# Fitting a minibinder to a bacterial response regulator

The target was a bacterial DNA-binding response regulator: MSARISVVIADDHPIVLDGLESVLRLAPDMEICARCVNGAEALDAVRAHQPDVLVLDIRMSRLDGFQILGEMRTGGSATRVVILSAALSDEDVLAALRLGARGIVPKEVAPEQVVEAIRSVHTGEQWVEPRISARLLGAAARGGDAGDAAEALTPREIELVKLVAAGLRNKEIAAKLSITEGTVKLHLHHIYRKLKVQSRVELALYERSRDRFSRE

The starting design was a 64-residue minibinder: SESWKEYGDRVFALIEGPMSPEALEVAERMLRAIEANPDSFPKSEYEPMVEALREYIEEARRRQ

A model of the two together, with the target as the first chain:
Amino acid sequence: MSARISVVIADDHPIVLDGLESVLRLAPDMEICARCVNGAEALDAVRAHQPDVLVLDIRMSRLDGFQILGEMRTGGSATRVVILSAALSDEDVLAALRLGARGIVPKEVAPEQVVEAIRSVHTGEQWVEPRISARLLGAAARGGDAGDAAEALTPREIELVKLVAAGLRNKEIAAKLSITEGTVKLHLHHIYRKLKVQSRVELALYERSRDRFSRE
Amino acid sequence: SESWKEYGDRVFALIEGPMSPEALEVAERMLRAIEANPDSFPKSEYEPMVEALREYIEEARRRQ
């Protein structure tokens, strides 16, 4: 009963869709439900198929990917989004993450990273390409507001923040704390709200910043 | 066991989705079921679920 990960792919360049299809068909744990050449088709396919993952080019014509992310958020979709796009600015990446994207993959990287990203987001993790992640950590050092919310974290939440900052994935955190991955996700949801951070990258930066100033 | 171990994921899926009258009803039913059977969950699983559902319900009611 290992259900395959259902995937919709959306890009206004058919040759990109052909390439994605070729790569994903080699992954036995994945099934492509639809291929879409514009945003309207992508939204229709998500509604019709309720896929586990949407692979989405943020820069499609007519209905760009940011609008699609926004509509999926307000429309009640449980589908998780992996952004696959060229020329991603840090501003674009942060905006996509704020709108609920879980994966960020530039088109310039090896195709197997798309497969890795899909698997990661399907389990509830965020996947941001490592060079983008490193760049965002430098940029986010200036943006966080760590105010009174940090003082409201429970002892368990503090422990989770440290494990996230150390680079552990949800499954590893769950094992280390002897709790379910679902509960790790619930803790992270709460932590994000309390600290007013919007991504795993911002959380990791928040903890490193706070730890340095706290001097334990 | 599939009993309590899947509840965290089910709660997360609910609160990750958008708010709706239907989602609020589901959240309220889940909260009642969990609170009616507190001994069915380890404390470390129970508290995060209840807190998440209560917060979700409060926000959903505020938006009405």

The site centred on a helical stretch of the target, from E181 to R193, and the loop preceding it. From binder helix 1, V11 and F12 lay against target L186, while D9 and E16 formed salt bridges. From binder helix 3, E45 hydrogen-bonded to target T180 and T183, and E55 paired with target R193. All structures and outcomes described here were computed predictions, and none was measured in an experiment. Each mutant was made from, and compared with, the best design so far, called the parent.

## The surface around target L186 and its rim

The first mutant changed P to V at position 48 and M to F at position 49, in helix 3, and predicted affinity rose sharply. P48 had touched target T183 and H187, whereas V48 lay against L186, H187 and H190. F49 kept the methionine's contact with target L186 and added T183. The binder also shifted, bringing W4, K5 and D9 into new contacts with the target loop at S178 to T180, while D9 lost its salt bridge to target K185. The new pair probably fitted the target helix better, though neither mutation was tested alone. This mutant became the parent.

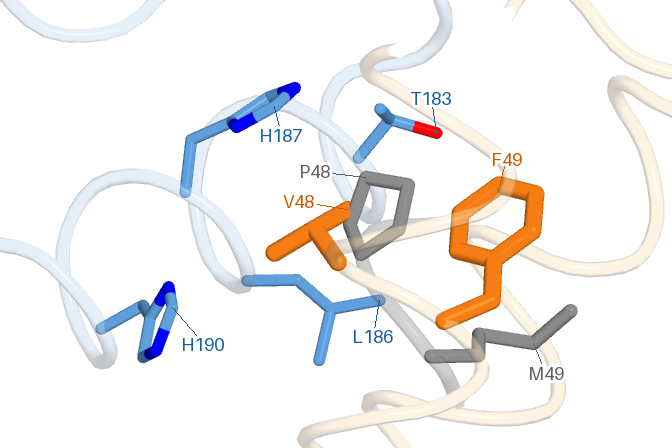
P to V at position 48 and M to F at position 49, with old side chains gray, new ones orange, and target T183, L186, H187 and H190 blue. Throughout, dashed lines are the polar contacts of just the one model drawn; the text follows the consensus of the predictions, so the two can differ.

Changing E to M at position 16 and R to Q at position 63 was predicted to diminish binding. In helix 1, E16 had formed salt bridges with target R80 and R102, whereas methionine only grazed G124 and H189. Position 63 had no persistent target contact in either form, so the lost charge pairing was the likelier cause. The parent was kept.

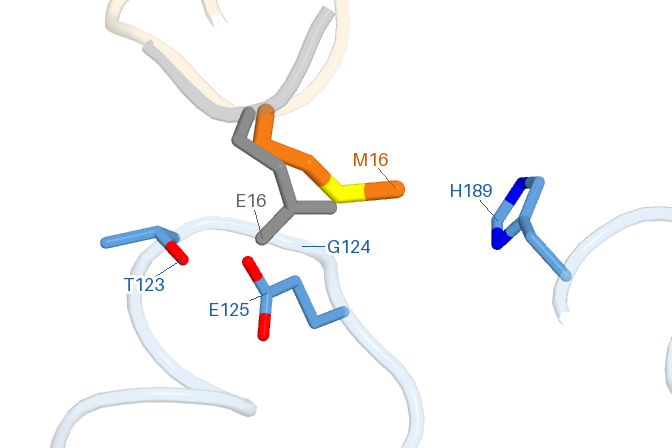
E to M at position 16 near target G124 and H189, with the parent overlaid on the new pose.

With W to S at position 4 and F to L at position 49, predicted affinity fell steeply. W4 had covered target I179, and F49 had rested on target T183 and L186. The mutant could not be placed reliably on the target and was discarded. Removing an aromatic ring from each contacting helix may have left too little nonpolar surface.

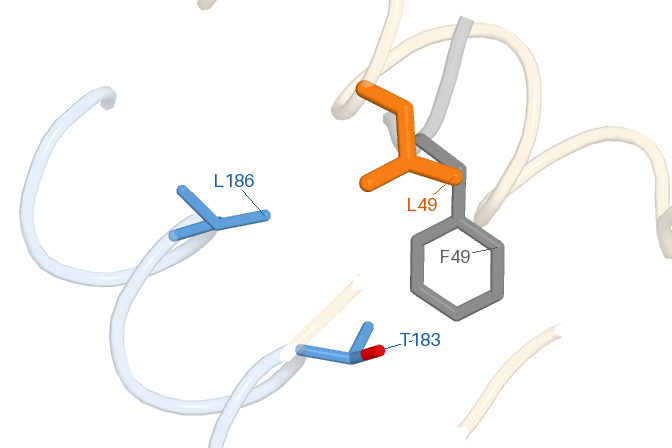
F to L at position 49, beside target T183 and L186.

## Where helices 1 and 3 met the start of the target helix

The mutant carrying F to W at position 12 and E to Q at position 45 was expected to be a much weaker binder. W12 kept the phenylalanine's contacts with target G182, K185 and L186 and added H189. In the parent, E45 had formed a salt bridge with target R156, hydrogen-bonded to H187 and lain against I179 and T183. Neutral Q45 only brushed these residues, and binder V48 lost contact with target H190. The parent stayed.

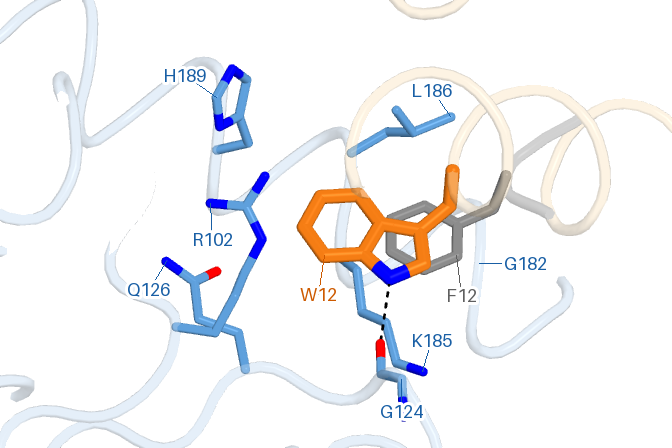
F to W at position 12, from the double mutant, among target residues including G182, K185, L186 and H189.

On its own, F to W at position 12 was predicted to boost binding. The larger ring again kept the old contacts and reached target H189. It also hydrogen-bonded to the backbone of target G124, which phenylalanine, lacking a ring NH, cannot do. Elsewhere, binder P18 met target G76 and A78, and binder R63 met target T74. This mutant became the parent, and the comparison implicated Q45 in the preceding loss.

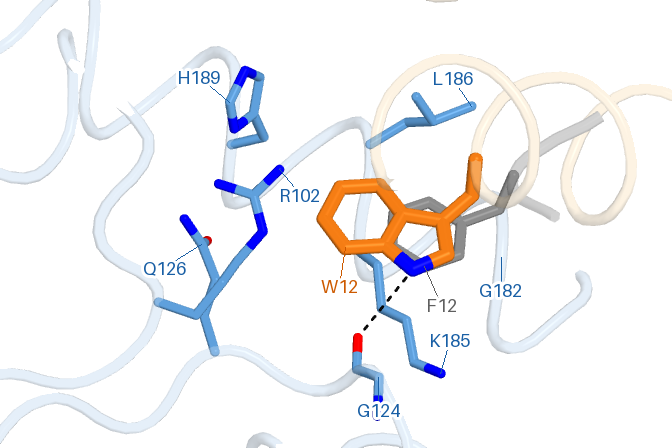
F to W at position 12, with target residues including G124, K185, L186 and H189.

Changing G to S at position 8, in helix 1, was predicted to be severely damaging. Glycine had made only glancing contact with target T180, G182, T183 and L186, yet the serine mutant had no dependable binding position. The helices probably approached too closely here to admit even a small side chain, and G8 was retained.

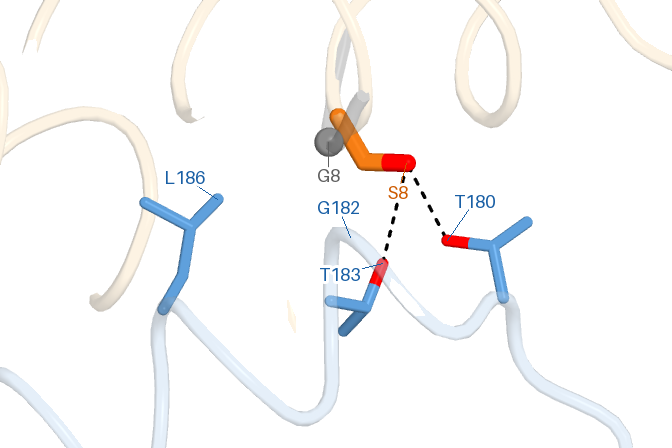
G to S at position 8, facing target T180, G182, T183 and L186.

After a change of E to I at position 45, predicted affinity fell far below the parent's. No convincing complex emerged, and E45 stayed. Isoleucine offers nonpolar surface but cannot reproduce the salt bridge to target R156 or the hydrogen bond to H187. Together with the glutamine result, this suggested a need for the charged group.

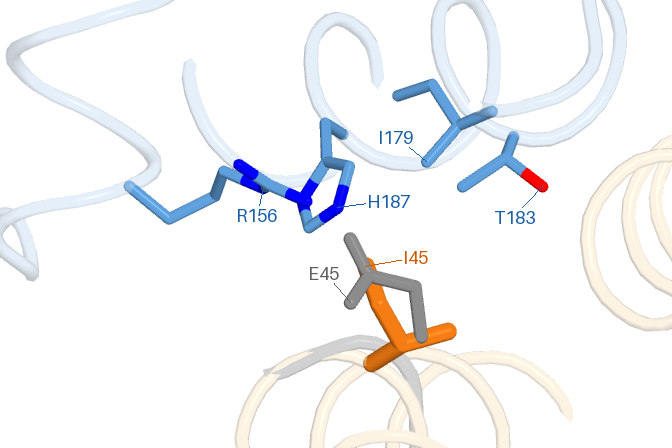
E to I at position 45, overlaid on the parent's pose beside target R156, I179, T183 and H187.

Combining K to G at position 5 with E to K at position 51 was predicted to diminish binding greatly. K5 had hydrogen-bonded to the backbone of target S178, whereas G5 used its own backbone to bond to target T180. Position 51 touched target H190 before and after. Binder W12, E16 and P18 lost their respective links to target G124, R80 and G76. Glycine may have loosened helix 1, or lysine may have suited the basic target surface poorly. Neither mutation was kept.

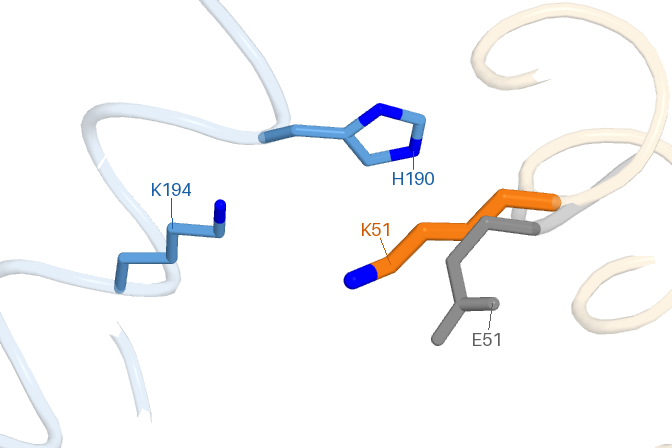
E to K at position 51, near target H190 and K194.

## Helix 3 and its neighbours along the target helix

Replacing V with D at position 48 was expected to give a far weaker binder. Valine had nestled against target L186, H187 and H190, and with aspartate the binder's placement became uncertain. The likely cost was burying a charge beside a leucine. V48 remained.

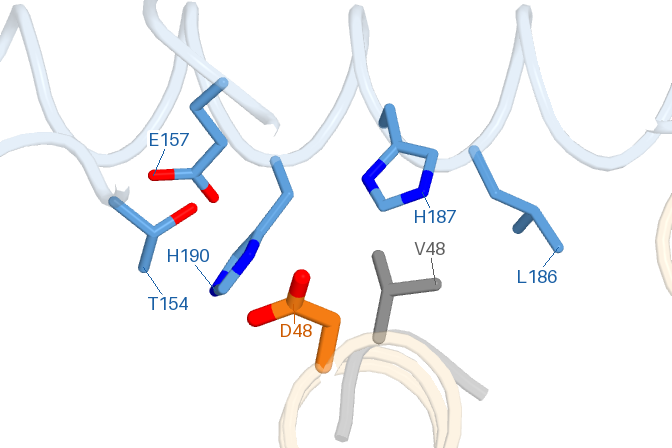
V to D at position 48, overlaid on the parent's pose near target E157, L186, H187 and H190.

When F was changed to G at position 49, predicted affinity fell heavily. Glycine removed the ring that had covered target T183 and L186, and no reliable bound arrangement was found. A gap in the interface and a more flexible helix could both have contributed, and F49 was kept.

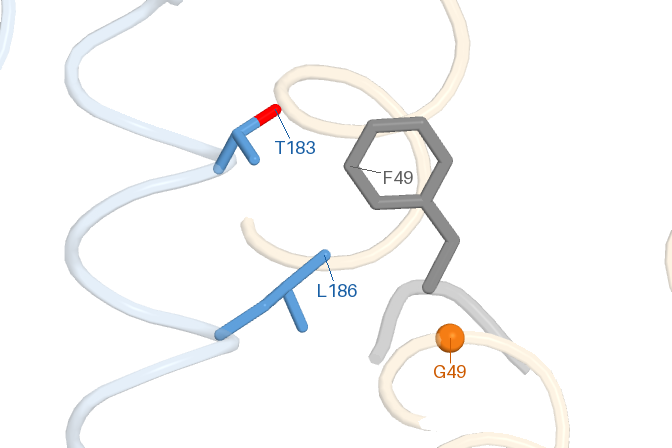
F to G at position 49, opposite target T183 and L186.

The pairing of D to N at position 9 with E to L at position 45 was predicted to be highly damaging. D9 had hydrogen-bonded to target T180 and the backbone of G182, and E45 had engaged target R156 and H187. The mutant lacked a trustworthy complex and was dropped. This agreed with the earlier changes at position 45, leaving the effect of N9 unknown.

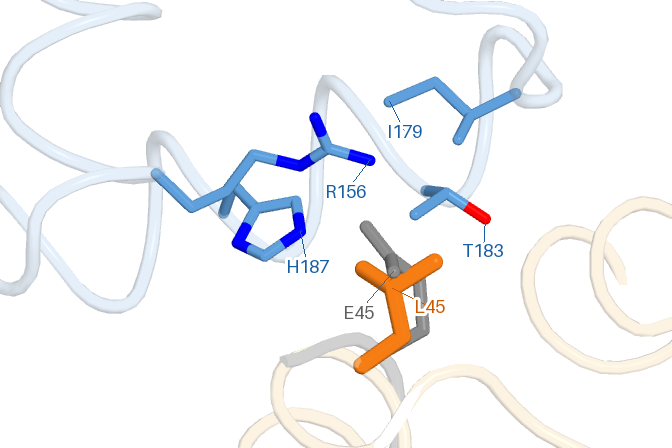
E to L at position 45, overlaid on the parent's pose with target R156, I179, T183 and H187.

Changing S to P at position 44 and A to S at position 52 was predicted to be advantageous. P44 lay against target R156, as serine had. A52 had scarcely reached target L186, whereas S52 hydrogen-bonded to target H190. Meanwhile, binder W12 lost its contacts with target G124 and H189, and binder P18 left target G76. The new hydrogen bond, or proline stiffening the beginning of helix 3, may have outweighed these losses. Both mutations passed into the new parent.

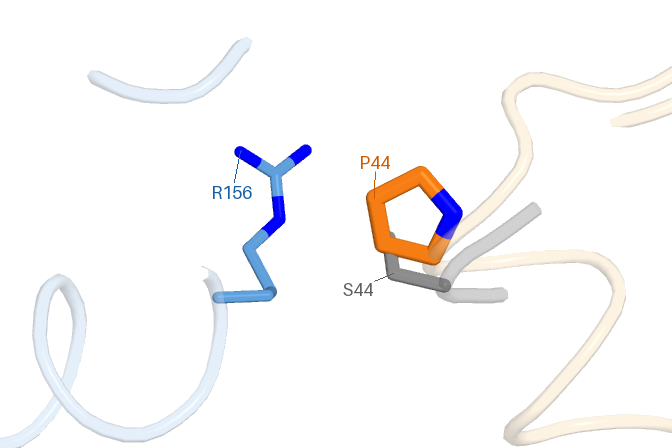
S to P at position 44, next to target R156.

For V to D at position 11 together with E to T at position 51, predicted affinity fell sharply. V11 had contacted target L186, and E51 had lain along target H190. The mutant could not be positioned with confidence and was set aside. A charge beside L186 was again a plausible cause, although threonine is also shorter than glutamate and less suited to a helix.

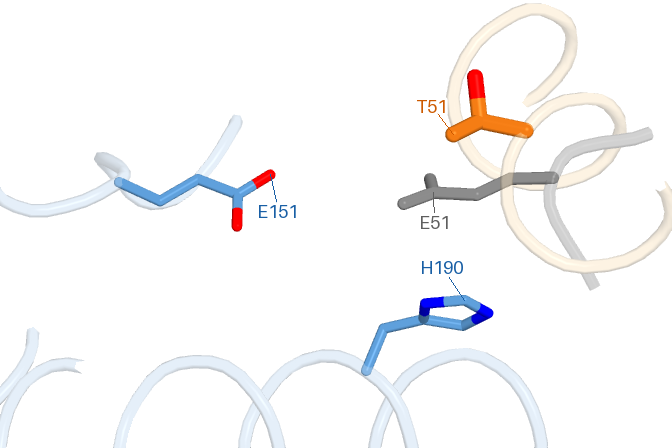
E to T at position 51, overlaid on the parent's pose near target E151 and H190.

A mutant with V to P at position 48 and E to D at position 55 was expected to bind much more weakly. It gave no credible complex and was not kept. Restoring proline probably disturbed the fit against target L186, H187 and H190, while the shorter aspartate may have struggled to maintain E55's salt bridge to target R193.

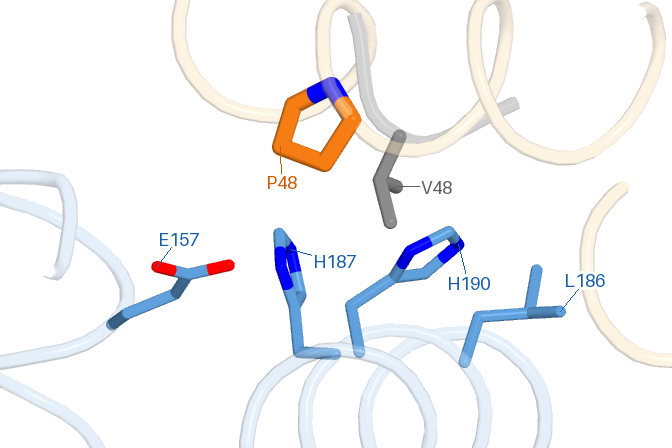
V to P at position 48, overlaid on the parent's pose beside target E157, L186, H187 and H190.

Introducing V to M at position 11 and E to N at position 45 was predicted to diminish binding severely. The bound position was unresolved, and the parent stood. Methionine may have crowded target L186 where valine had fitted, and short, neutral asparagine could not replace the salt bridge to target R156.

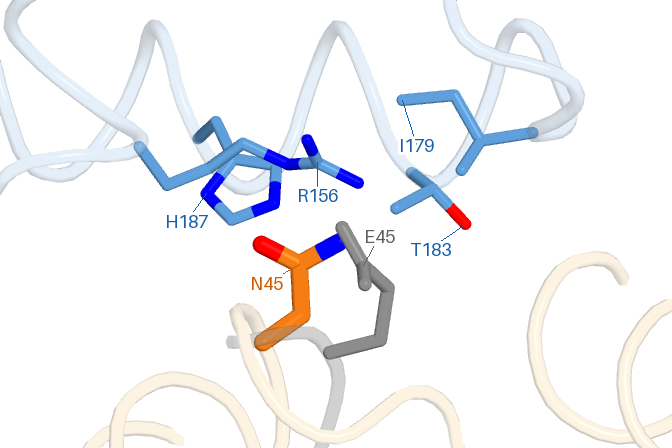
E to N at position 45, overlaid on the parent's pose near target R156, I179, T183 and H187.

## Helix 2 and the edge near target R193

The change of E to A at position 25 was predicted to be tolerated, with binding essentially unchanged. Neither residue at this helix 2 position made lasting contact with the target, which probably explained the indifference. Binder P18 regained contact with target G76 without evident benefit, and the parent was retained.

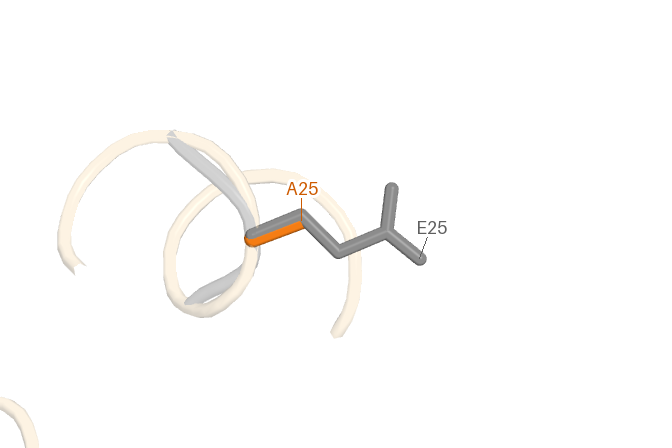
E to A at position 25, with the parent overlaid on the new pose and no target residue close enough to draw.

With E to R at position 51 and E to H at position 55, predicted affinity fell steeply. The glutamates had respectively rested on target H190 and paired with R193, and without them no well-defined complex appeared. Losing both negative charges and adding a positive one near a target arginine probably spoiled the electrostatic match. The mutations were not carried forward.

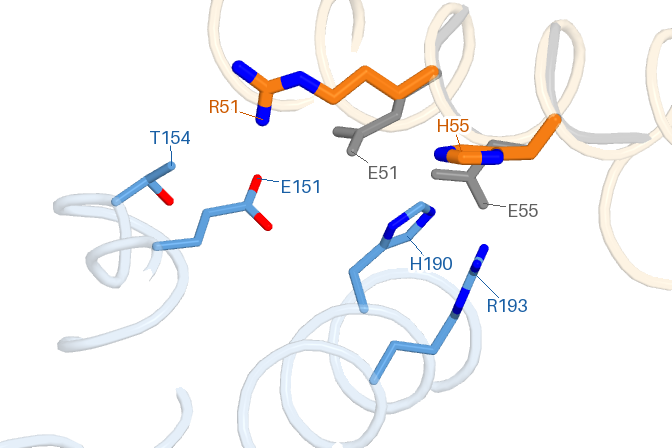
E to R at position 51 and E to H at position 55, overlaid on the parent's pose near target E151, T154, H190 and R193.

## The interface as a whole

The best design carried V48, F49, W12, P44 and S52, and was expected to be a far stronger binder than the starting design: SESWKEYGDRVWALIEGPMSPEALEVAERMLRAIEANPDSFPKPEYEVFVESLREYIEEARRRQ

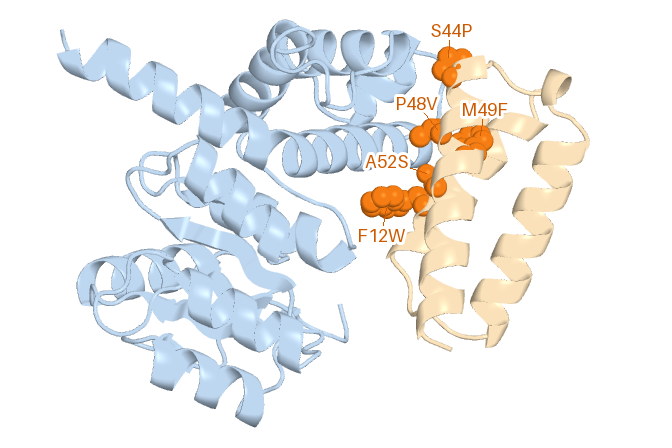
The whole complex, with the target pale blue, the binder pale orange and side chains that differ from the start shown as orange spheres.

The predictions favored a nonpolar cluster of binder V11, W12, V48 and F49 around target L186, with W4 on target I179 and glycine at position 8. Polar contacts bordered this cluster: binder K5 and D9 bonded to the target loop, E45 to target R156 and H187, S52 to target H190, and E55 to target R193. Binder P44 and E51 added packing against target R156 and H190, respectively.

The predictions disfavored a side chain at position 8, an acid at position 48, glycine at position 49 and every tested replacement of E45. Evidence from paired mutations, which was less direct, also argued against a charge at position 11, a small residue at position 4, and giving up the glutamates at positions 16, 51 and 55.